Interviewer: How does a small helical binder grip a surface that mixes greasy, aromatic side chains with positive charges? That is the problem posed by this site on a bacterial TPM domain-containing protein.

The target: MLRLIKHFFSGKWRIRSLFPEASMLAIRDRIASSEKKHRGEIVFAVEPSLDPREIIAGKTPREKAVEAFSNLRVWDTEENNGVLIYLLLADNDIEILADRGVHRAAGPEFFERICREIEEAYRKGDFLNGTLSGIDSVSQKLEELYPRDGRVDRNELPDRPAVL

The starting 75-residue minibinder: MSEEERRRFRRDMRRAIAAAEERGDDRAFARIGDELLEVAERGIVPLEDAIEVFRDLNRSYERMERAQERRRAAR

Predicted structure:
């Protein structure tokens, strides 16, 4: 009941309030800038809420992040180095999903720590800087694993945040 | 909650929504949405009243969003 109410009484107006256009552009620019230093791809996606059928079925934020990873084609990179940072706003839940190679190399605790740090910033109302900090942390790991060694690589995924 | 209190709640919320739309104030929409969520979660108002006001909030926001897109497209 409580989760159903939280998701029902959600809307795009909350996303626009927390991530106004200036913030969306700043996030896009930070992702684009980070990709000059590594060969990976970072996608940030915000979903306001789940529909009632999903809530009744007990769908978790993690399960929905897996769907977003697939729907946004984060897997569709030549080196399997895509990373999704997913926000389910009604649950205030951050999930980070990476392609298998990145996930194995970084280890499970790395992404969980970033999720907790982003969520802590969000609880303080600092949505922009929390998101940018999370992107920087993921970017630093991608620089370590997939450095841009002067090679030209195409941007394989959009840099602008997805609103689902 | 009395029937009079329910009517006052709906009236006050609708007035706030109309003011937010007129100003194009995204933050006002968010504040109204947060208040609506709180009263629904705590059972302060009947759920049907909260749903009715929520539909008004969404319709008003969609009107404001379309108006803003028209202004951008005209630039």
């Amino acid at each position: 009941m409580l989760r159903l109410i939280k998701h029902f009484f959600s809307g795009k107006w909350r996303i626009r309030s927390l991530f106004p256009e200036a913030s969306m552009l700043a996030i896009r620019d930070r992702i684009a800038s980070s990709e000059k230093k590594h060969r990976g791809e970072i996608v940030f996606a915000v979903e306001p809420s789940l529909d009632p059928r999903e809530i009744i079925a007990g769908k978790t934020p993690r399960e929905k992040a897996v769907e977003a990873f697939s729907n946004l084609r984060v897997w569709d990179t030549e080196e399997n180095n895509g990373v999704l940072i997913y926000l389910l706003l009604a649950d205030n839940d951050i999930e980070i999903l990476a392609d298998r190679g990145v996930h194995r190399a970084a280890g499970p605790e790395f992404f969980e720590r970033i999720c907790r740090e982003i969520e802590e910033a969000y609880r303080k109302g600092d949505f922009l800087n929390g998101t940018l900090s999370g992107i920087d942390s993921v970017s630093q790991k991608l620089e370590e694993l997939y450095p841009r060694d002067g090679r030209v690589d195409r941007n394989e995924l959009p840099d602008r945040p997805a609103v689902l | 909650m009395s029937e009079e209190e329910r009517r006052r709640f709906r009236r006050d919320m609708r007035r706030a929504i109309a003011a937010a739309e007129e100003r194009g104030d995204d933050r006002a929409f968010a504040r109204i949405g947060d208040e609506l969520l709180e009263v629904a979660e705590r059972g302060i108002v009947p759920l049907e009243d909260a749903i009715e006001v929520f539909r008004d909030l969404n319709r008003s926001y969609e009107r404001m969003e379309r108006a803003q897109e028209r202004r951008r497209a005209a630039r």

Designer: Every structure and change in binding here is predicted, not measured. The residues we discuss from Met1 to Leu18 are the target's; all higher numbers are the binder's. Each mutant is built on, and compared with, the best design so far, the incumbent.

Interviewer: Take Leu36Met, Leu37Ile, Glu41Leu and Glu65Asp together. In helix 2, both leucines touch Phe9, Leu37 also meets Ile5 and Lys6, and Glu41 meets Leu2 and Lys6. In helix 3, Glu65 grazes Lys12 and Arg16. Binding stays about equal: true or false?

Designer: False; predicted binding is worse. Leu41 meets Leu2 and Ile5, and Asp65 pairs with Arg16, but Met36 only brushes Phe9 and Ile37 keeps Phe9 alone. Looser packing may be responsible, though no mutation is isolated.

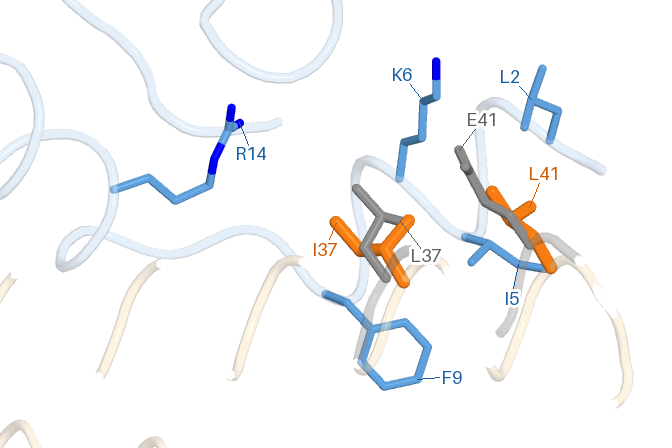
Leu37Ile and Glu41Leu near target Leu2, Ile5, Lys6 and Phe9, with old side chains gray, new ones orange and target residues blue. Dashes in these pictures mark polar contacts in a single prediction; the text follows the consensus of the predictions, so the two can differ.

Interviewer: Phe54, in helix 3, lies against Phe8, Phe9, Ser10 and Trp13. What happens with Phe54Tyr?

Designer: Predicted binding decreases. Tyrosine keeps the aromatic neighbours and hydrogen-bonds to the Phe8 backbone, but Asp26 and Gln68 lose their polar links to Arg16. In this setting, those losses may outweigh the gain.

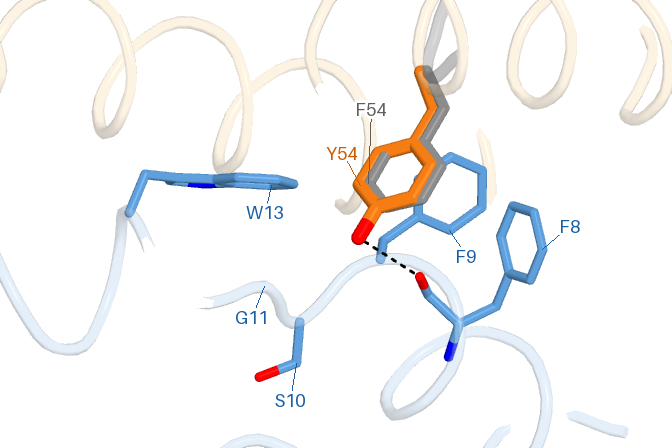
Phe54Tyr with target Phe8, Phe9 and Trp13.

Interviewer: Does Glu41Arg, reversing the charge beside Leu2 and Lys6, help or hurt?

Designer: It hurts, in the prediction. Arginine retains only Leu2, perhaps because the positive Lys6 repels it.

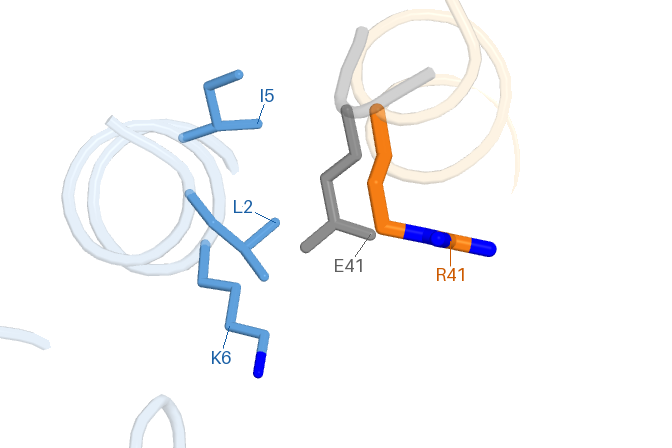
Glu41Arg with target Leu2, Ile5 and Lys6.

Interviewer: Asp34 forms a salt bridge with Arg14, Leu37 and Glu41 cover the patch from Leu2 to Phe9, and Leu57 in helix 3 touches Trp13. Would combining Asp34Glu, Leu37Ser, Glu41Met and Leu57Ile be a step backward?

Designer: Yes, computed binding worsens greatly, and no reliable bound arrangement emerges. Putting a small, polar serine into hydrophobic packing is one suspect, but the blame cannot be assigned.

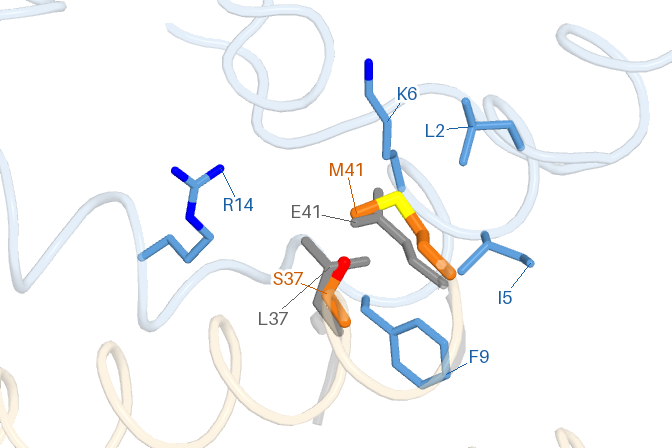
Glu41Met and Leu37Ser with target Leu2, Ile5, Lys6 and Phe9.

Interviewer: Ala30, in helix 2, just reaches Trp13 and Ser17. Is Ala30His predicted to strengthen or weaken binding?

Designer: Neither, so the starting design stays. Histidine contacts Arg14, Ser17 and Leu18 and hydrogen-bonds to Ser17, while Asp34 loses its bridge to Arg14. The changes may cancel.

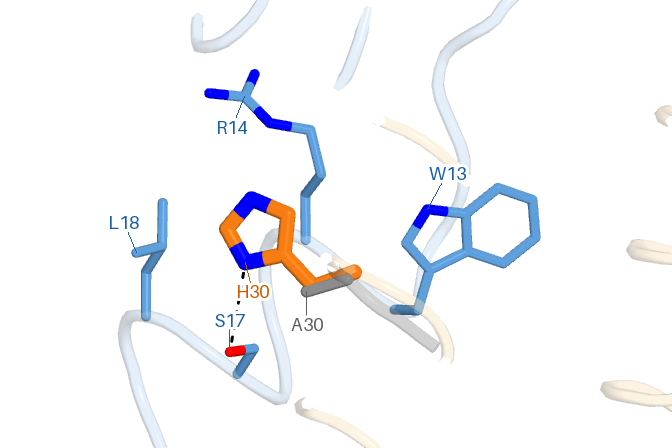
Ala30His with target Trp13, Arg14, Ser17 and Leu18.

Interviewer: Does Glu41Leu alone, removing the acid beside Leu2 and Lys6, reduce the binder's hold?

Designer: No, the modelled hold becomes firmer, and this mutant is the new incumbent. Leucine rests on Leu2 and Ile5, although Gln68 loses its hydrogen bond to Arg16. That nonpolar patch probably suits leucine better than either glutamate or arginine.

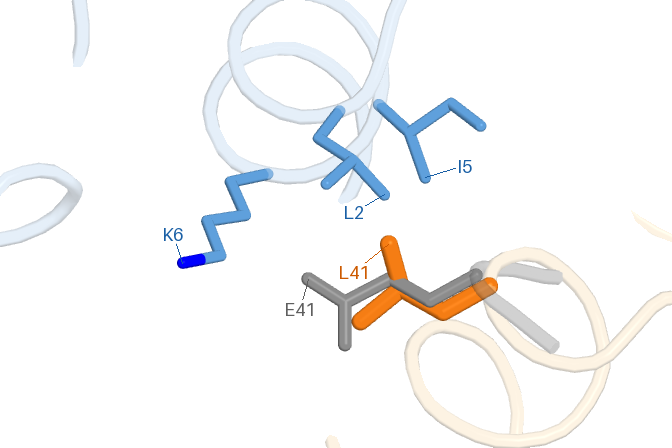
Glu41Leu with target Leu2, Ile5 and Lys6.

Interviewer: Now combine Asp26Glu, Asp34Glu, Phe54Tyr and Glu65Met. Asp26, in helix 2, and Glu65 contact Arg16, Asp34 pairs with Arg14, and Phe54 sits among the target's aromatics. Mutant and incumbent bind about equally: true or false?

Designer: False; the mutant is predicted to bind better, and all four mutations carry forward. Glu26 bridges to Arg16, which Met65 also touches. Glu34 keeps Arg14 and adds Trp13. Tyr54 hydrogen-bonds to Trp13 and the Gly11 backbone. Longer acids may reach their partners more easily, but no single change earns the credit. Tyrosine hurt alone, so it either depends on context or is offset by the others.

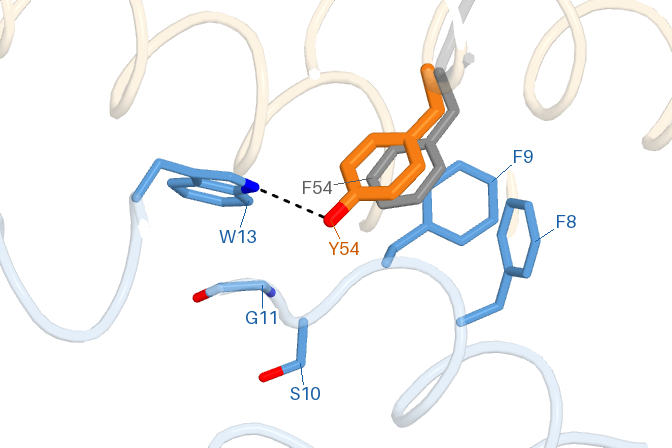
Phe54Tyr with target Phe8, Phe9, Gly11 and Trp13.

Interviewer: Tyr61, in helix 3, leans on Trp13. What follows from Tyr61Asn?

Designer: Predicted binding drops sharply. Asparagine hydrogen-bonds to Arg16 but leaves Trp13, suggesting that this polar bond cannot replace a ring covering the tryptophan.

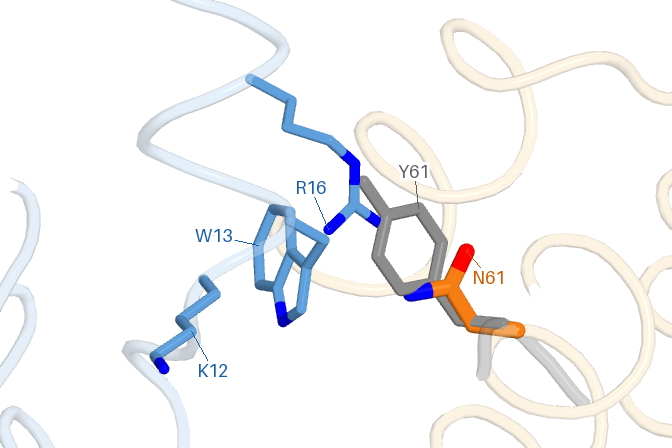
Tyr61Asn with target Lys12, Trp13 and Arg16.

Interviewer: Leu47, in helix 3, touches Ile5 and Phe9. Does Leu47Val help or hurt?

Designer: It hurts predicted binding. Valine makes no consistent contact, and is apparently too short to reach the target in this design.

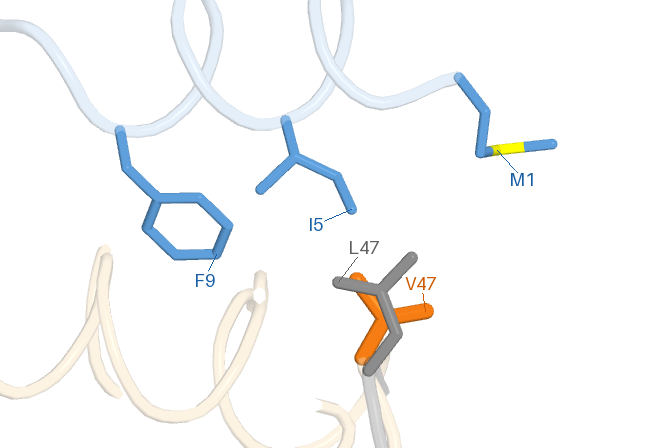
Leu47Val with target Met1, Ile5 and Phe9.

Interviewer: Ala50, in helix 3, sits against Phe9. Would Ala50Arg be a step backward?

Designer: Yes, a large one by prediction, leaving no trustworthy complex to inspect. A long, charged side chain probably cannot fit where a methyl group meets the ring.

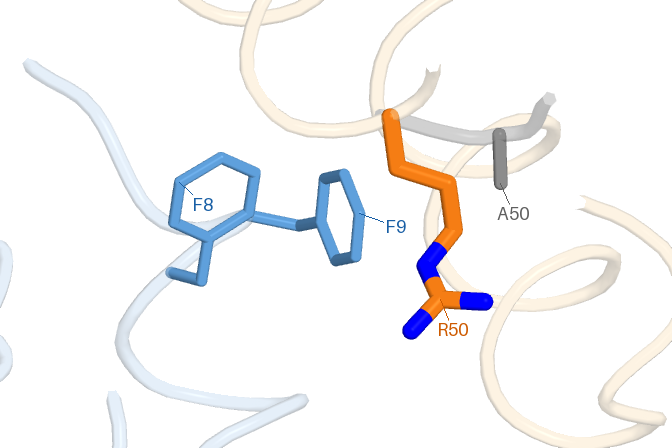
Ala50Arg with target Phe8 and Phe9.

Interviewer: Leu57 contacts Trp13. Should Leu57Phe strengthen or weaken binding?

Designer: It is predicted to strengthen it, and joins the incumbent. Phenylalanine keeps the same partner, while Ala30 loses Trp13 and Tyr54 loses its bond to Gly11. The contacts alone don't explain the gain; ring against ring may simply fit better.

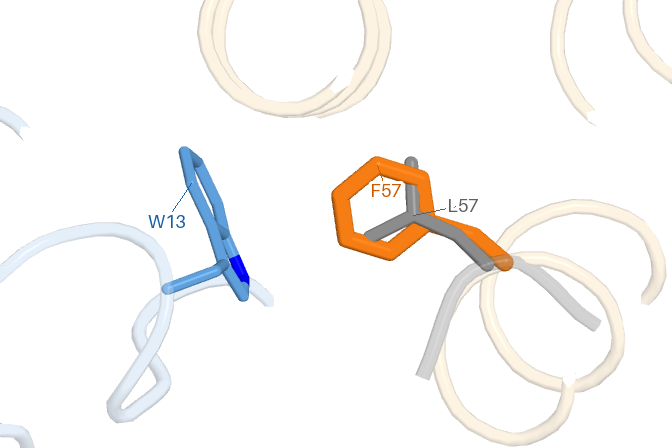
Leu57Phe with target Trp13.

Interviewer: Glu34 touches Trp13 and Arg14, Leu36 meets Phe9, Leu41 meets Ile5 and Lys6, and Phe57 covers Trp13. Do Glu34Asn, Leu36Ala, Leu41Met and Phe57Gln together loosen the hold?

Designer: Yes, the computed hold is much reduced. All four positions still touch the target, but the Arg14 salt bridge disappears and Leu47 leaves Phe9. Lost charge pairing and less hydrophobic bulk could both contribute.

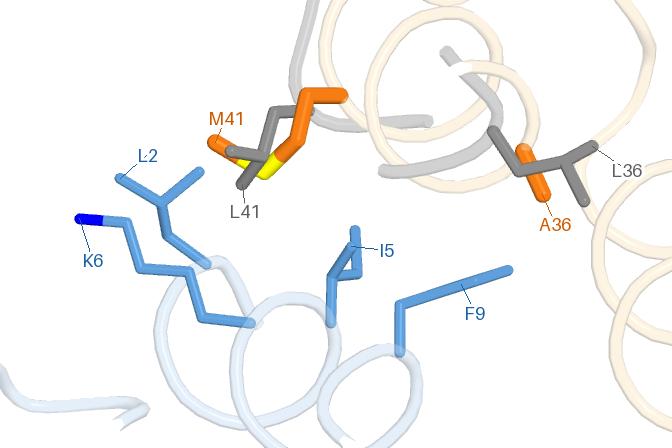
Leu41Met and Leu36Ala with target Leu2, Ile5, Lys6 and Phe9.

Interviewer: Gly33, in helix 2, skims Trp13. Gly33Ile leaves binding about equal: true or false?

Designer: False; predicted binding is far worse, with no dependable placement on the target. Glycine's lack of a side chain probably leaves room that Trp13 needs.

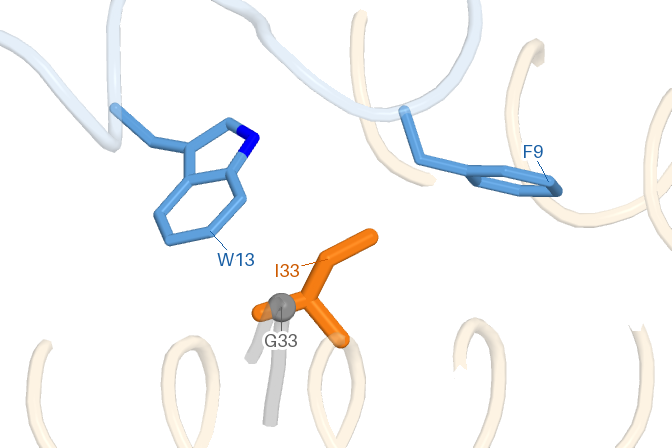
Gly33Ile with target Phe9 and Trp13.

Interviewer: Glu26 pairs with Arg16. What happens with Glu26Phe?

Designer: Predicted binding stays put, so glutamate remains. The ring lies against Trp13, Arg16 and Ser17, and that packing may make up for the missing salt bridge.

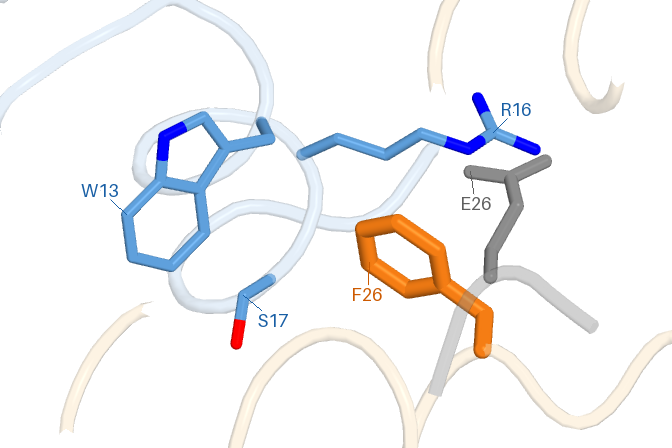
Glu26Phe with target Trp13, Arg16 and Ser17.

Interviewer: Met65 rests on Arg16. Does Met65Asp help or hurt?

Designer: Neither, as modelled, and methionine stays. Aspartate bridges to Lys12 and Arg16, while Leu47 loses Phe9. The cost of stripping water from the charges may offset their attraction.

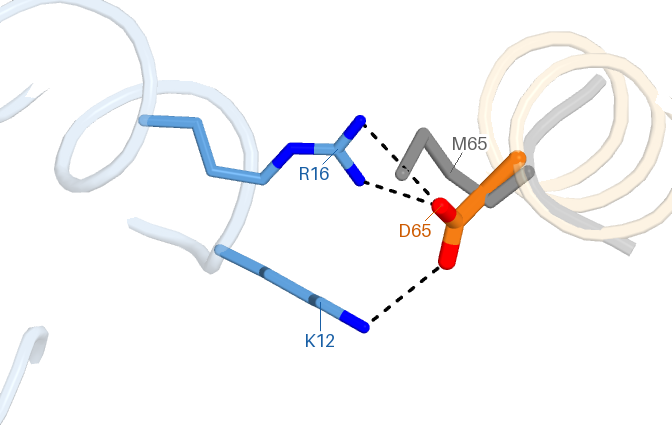
Met65Asp with target Lys12 and Arg16.

Interviewer: The binder's Ala19, in helix 1, has no lasting contact with the target. Would Ala19Glu be a step backward?

Designer: No, the prediction is more like standing still, and it isn't kept. Glutamate finds no partner either, presumably because it lies outside the interface.

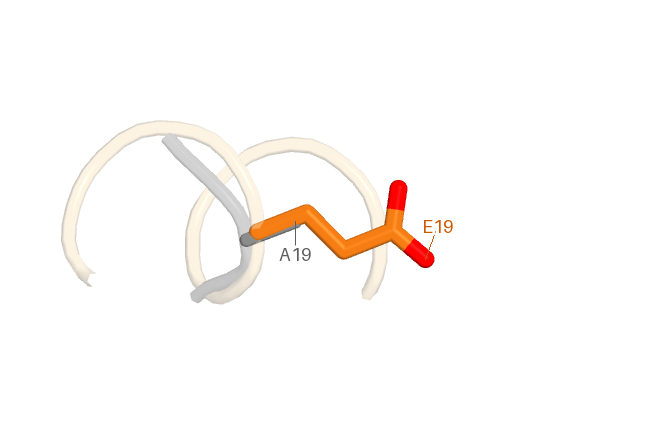
Ala19Glu, with no target residue near enough to draw.

Interviewer: With Phe57 in place, Leu47 still touches Ile5 and Phe9. Is Leu47Val expected to strengthen or weaken binding here?

Designer: Neither; predicted binding is about the same, and leucine stays. This time valine reaches Ile5, as does Leu37, which may explain why the earlier penalty doesn't recur.

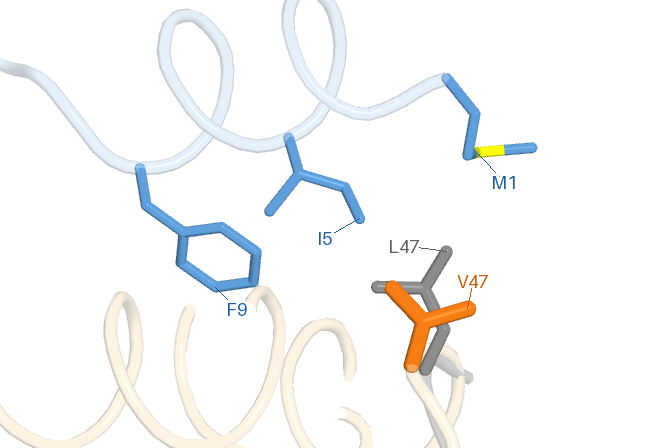
Leu47Val with target Met1, Ile5 and Phe9.

Interviewer: Does Tyr61Trp, enlarging a ring that lies on Trp13, reduce the hold?

Designer: No, the modelled hold is essentially unaffected, and tyrosine remains. Tryptophan keeps Trp13 and adds Lys12 and Arg16. Set beside the asparagine result, this suggests that covering Trp13 matters more than extra reach.

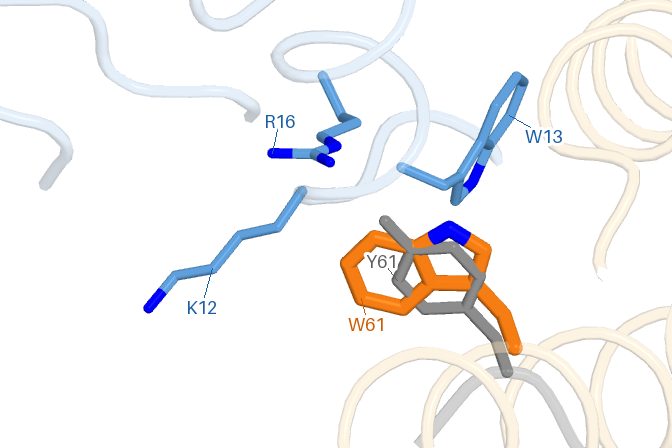
Tyr61Trp with target Lys12, Trp13 and Arg16.

Interviewer: Which design is best overall?

Designer: The one carrying Asp26Glu, Asp34Glu, Glu41Leu, Phe54Tyr, Leu57Phe and Glu65Met. It is predicted to bind far better than the start, with a confidently modelled interface.

Its sequence: MSEEERRRFRRDMRRAIAAAEERGDERAFARIGEELLEVALRGIVPLEDAIEVYRDFNRSYERMMRAQERRRAAR

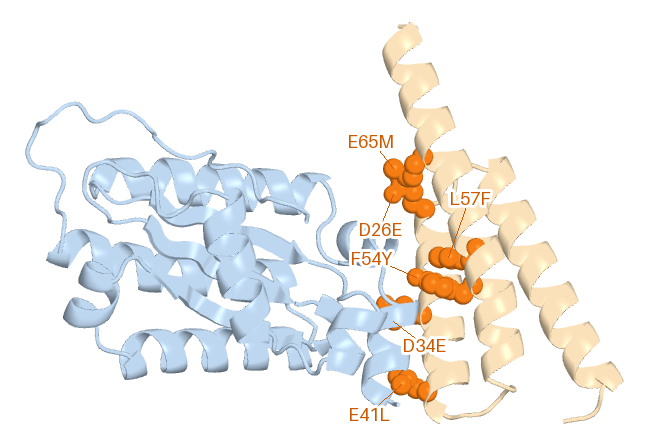
The whole final complex, target pale blue and binder pale orange, with side chains that differ from the start as orange spheres.

Interviewer: So what does this target want from a binder?

Designer: The predictions favor a hydrophobic face across helices 2 and 3. Leu36, Leu37, Ala40, Leu47 and Ala50 surround the target's Phe9, Ile51 meets Phe8, and leucine at 41 covers Ile5. Aromatic rings at 54, 57 and 61 gather around Trp13. At the edge, Glu34 pairs with Arg14, while positions 26 and 65, beside Arg16, accept either acidic or hydrophobic side chains.

They disfavor bulk at Gly33 and Ala50, arginine at 41, and a small polar residue in place of the ring at 61. Extra hydrogen bonds or salt bridges do not reliably improve predicted binding, so preserving close packing around Phe9 and Trp13 comes first.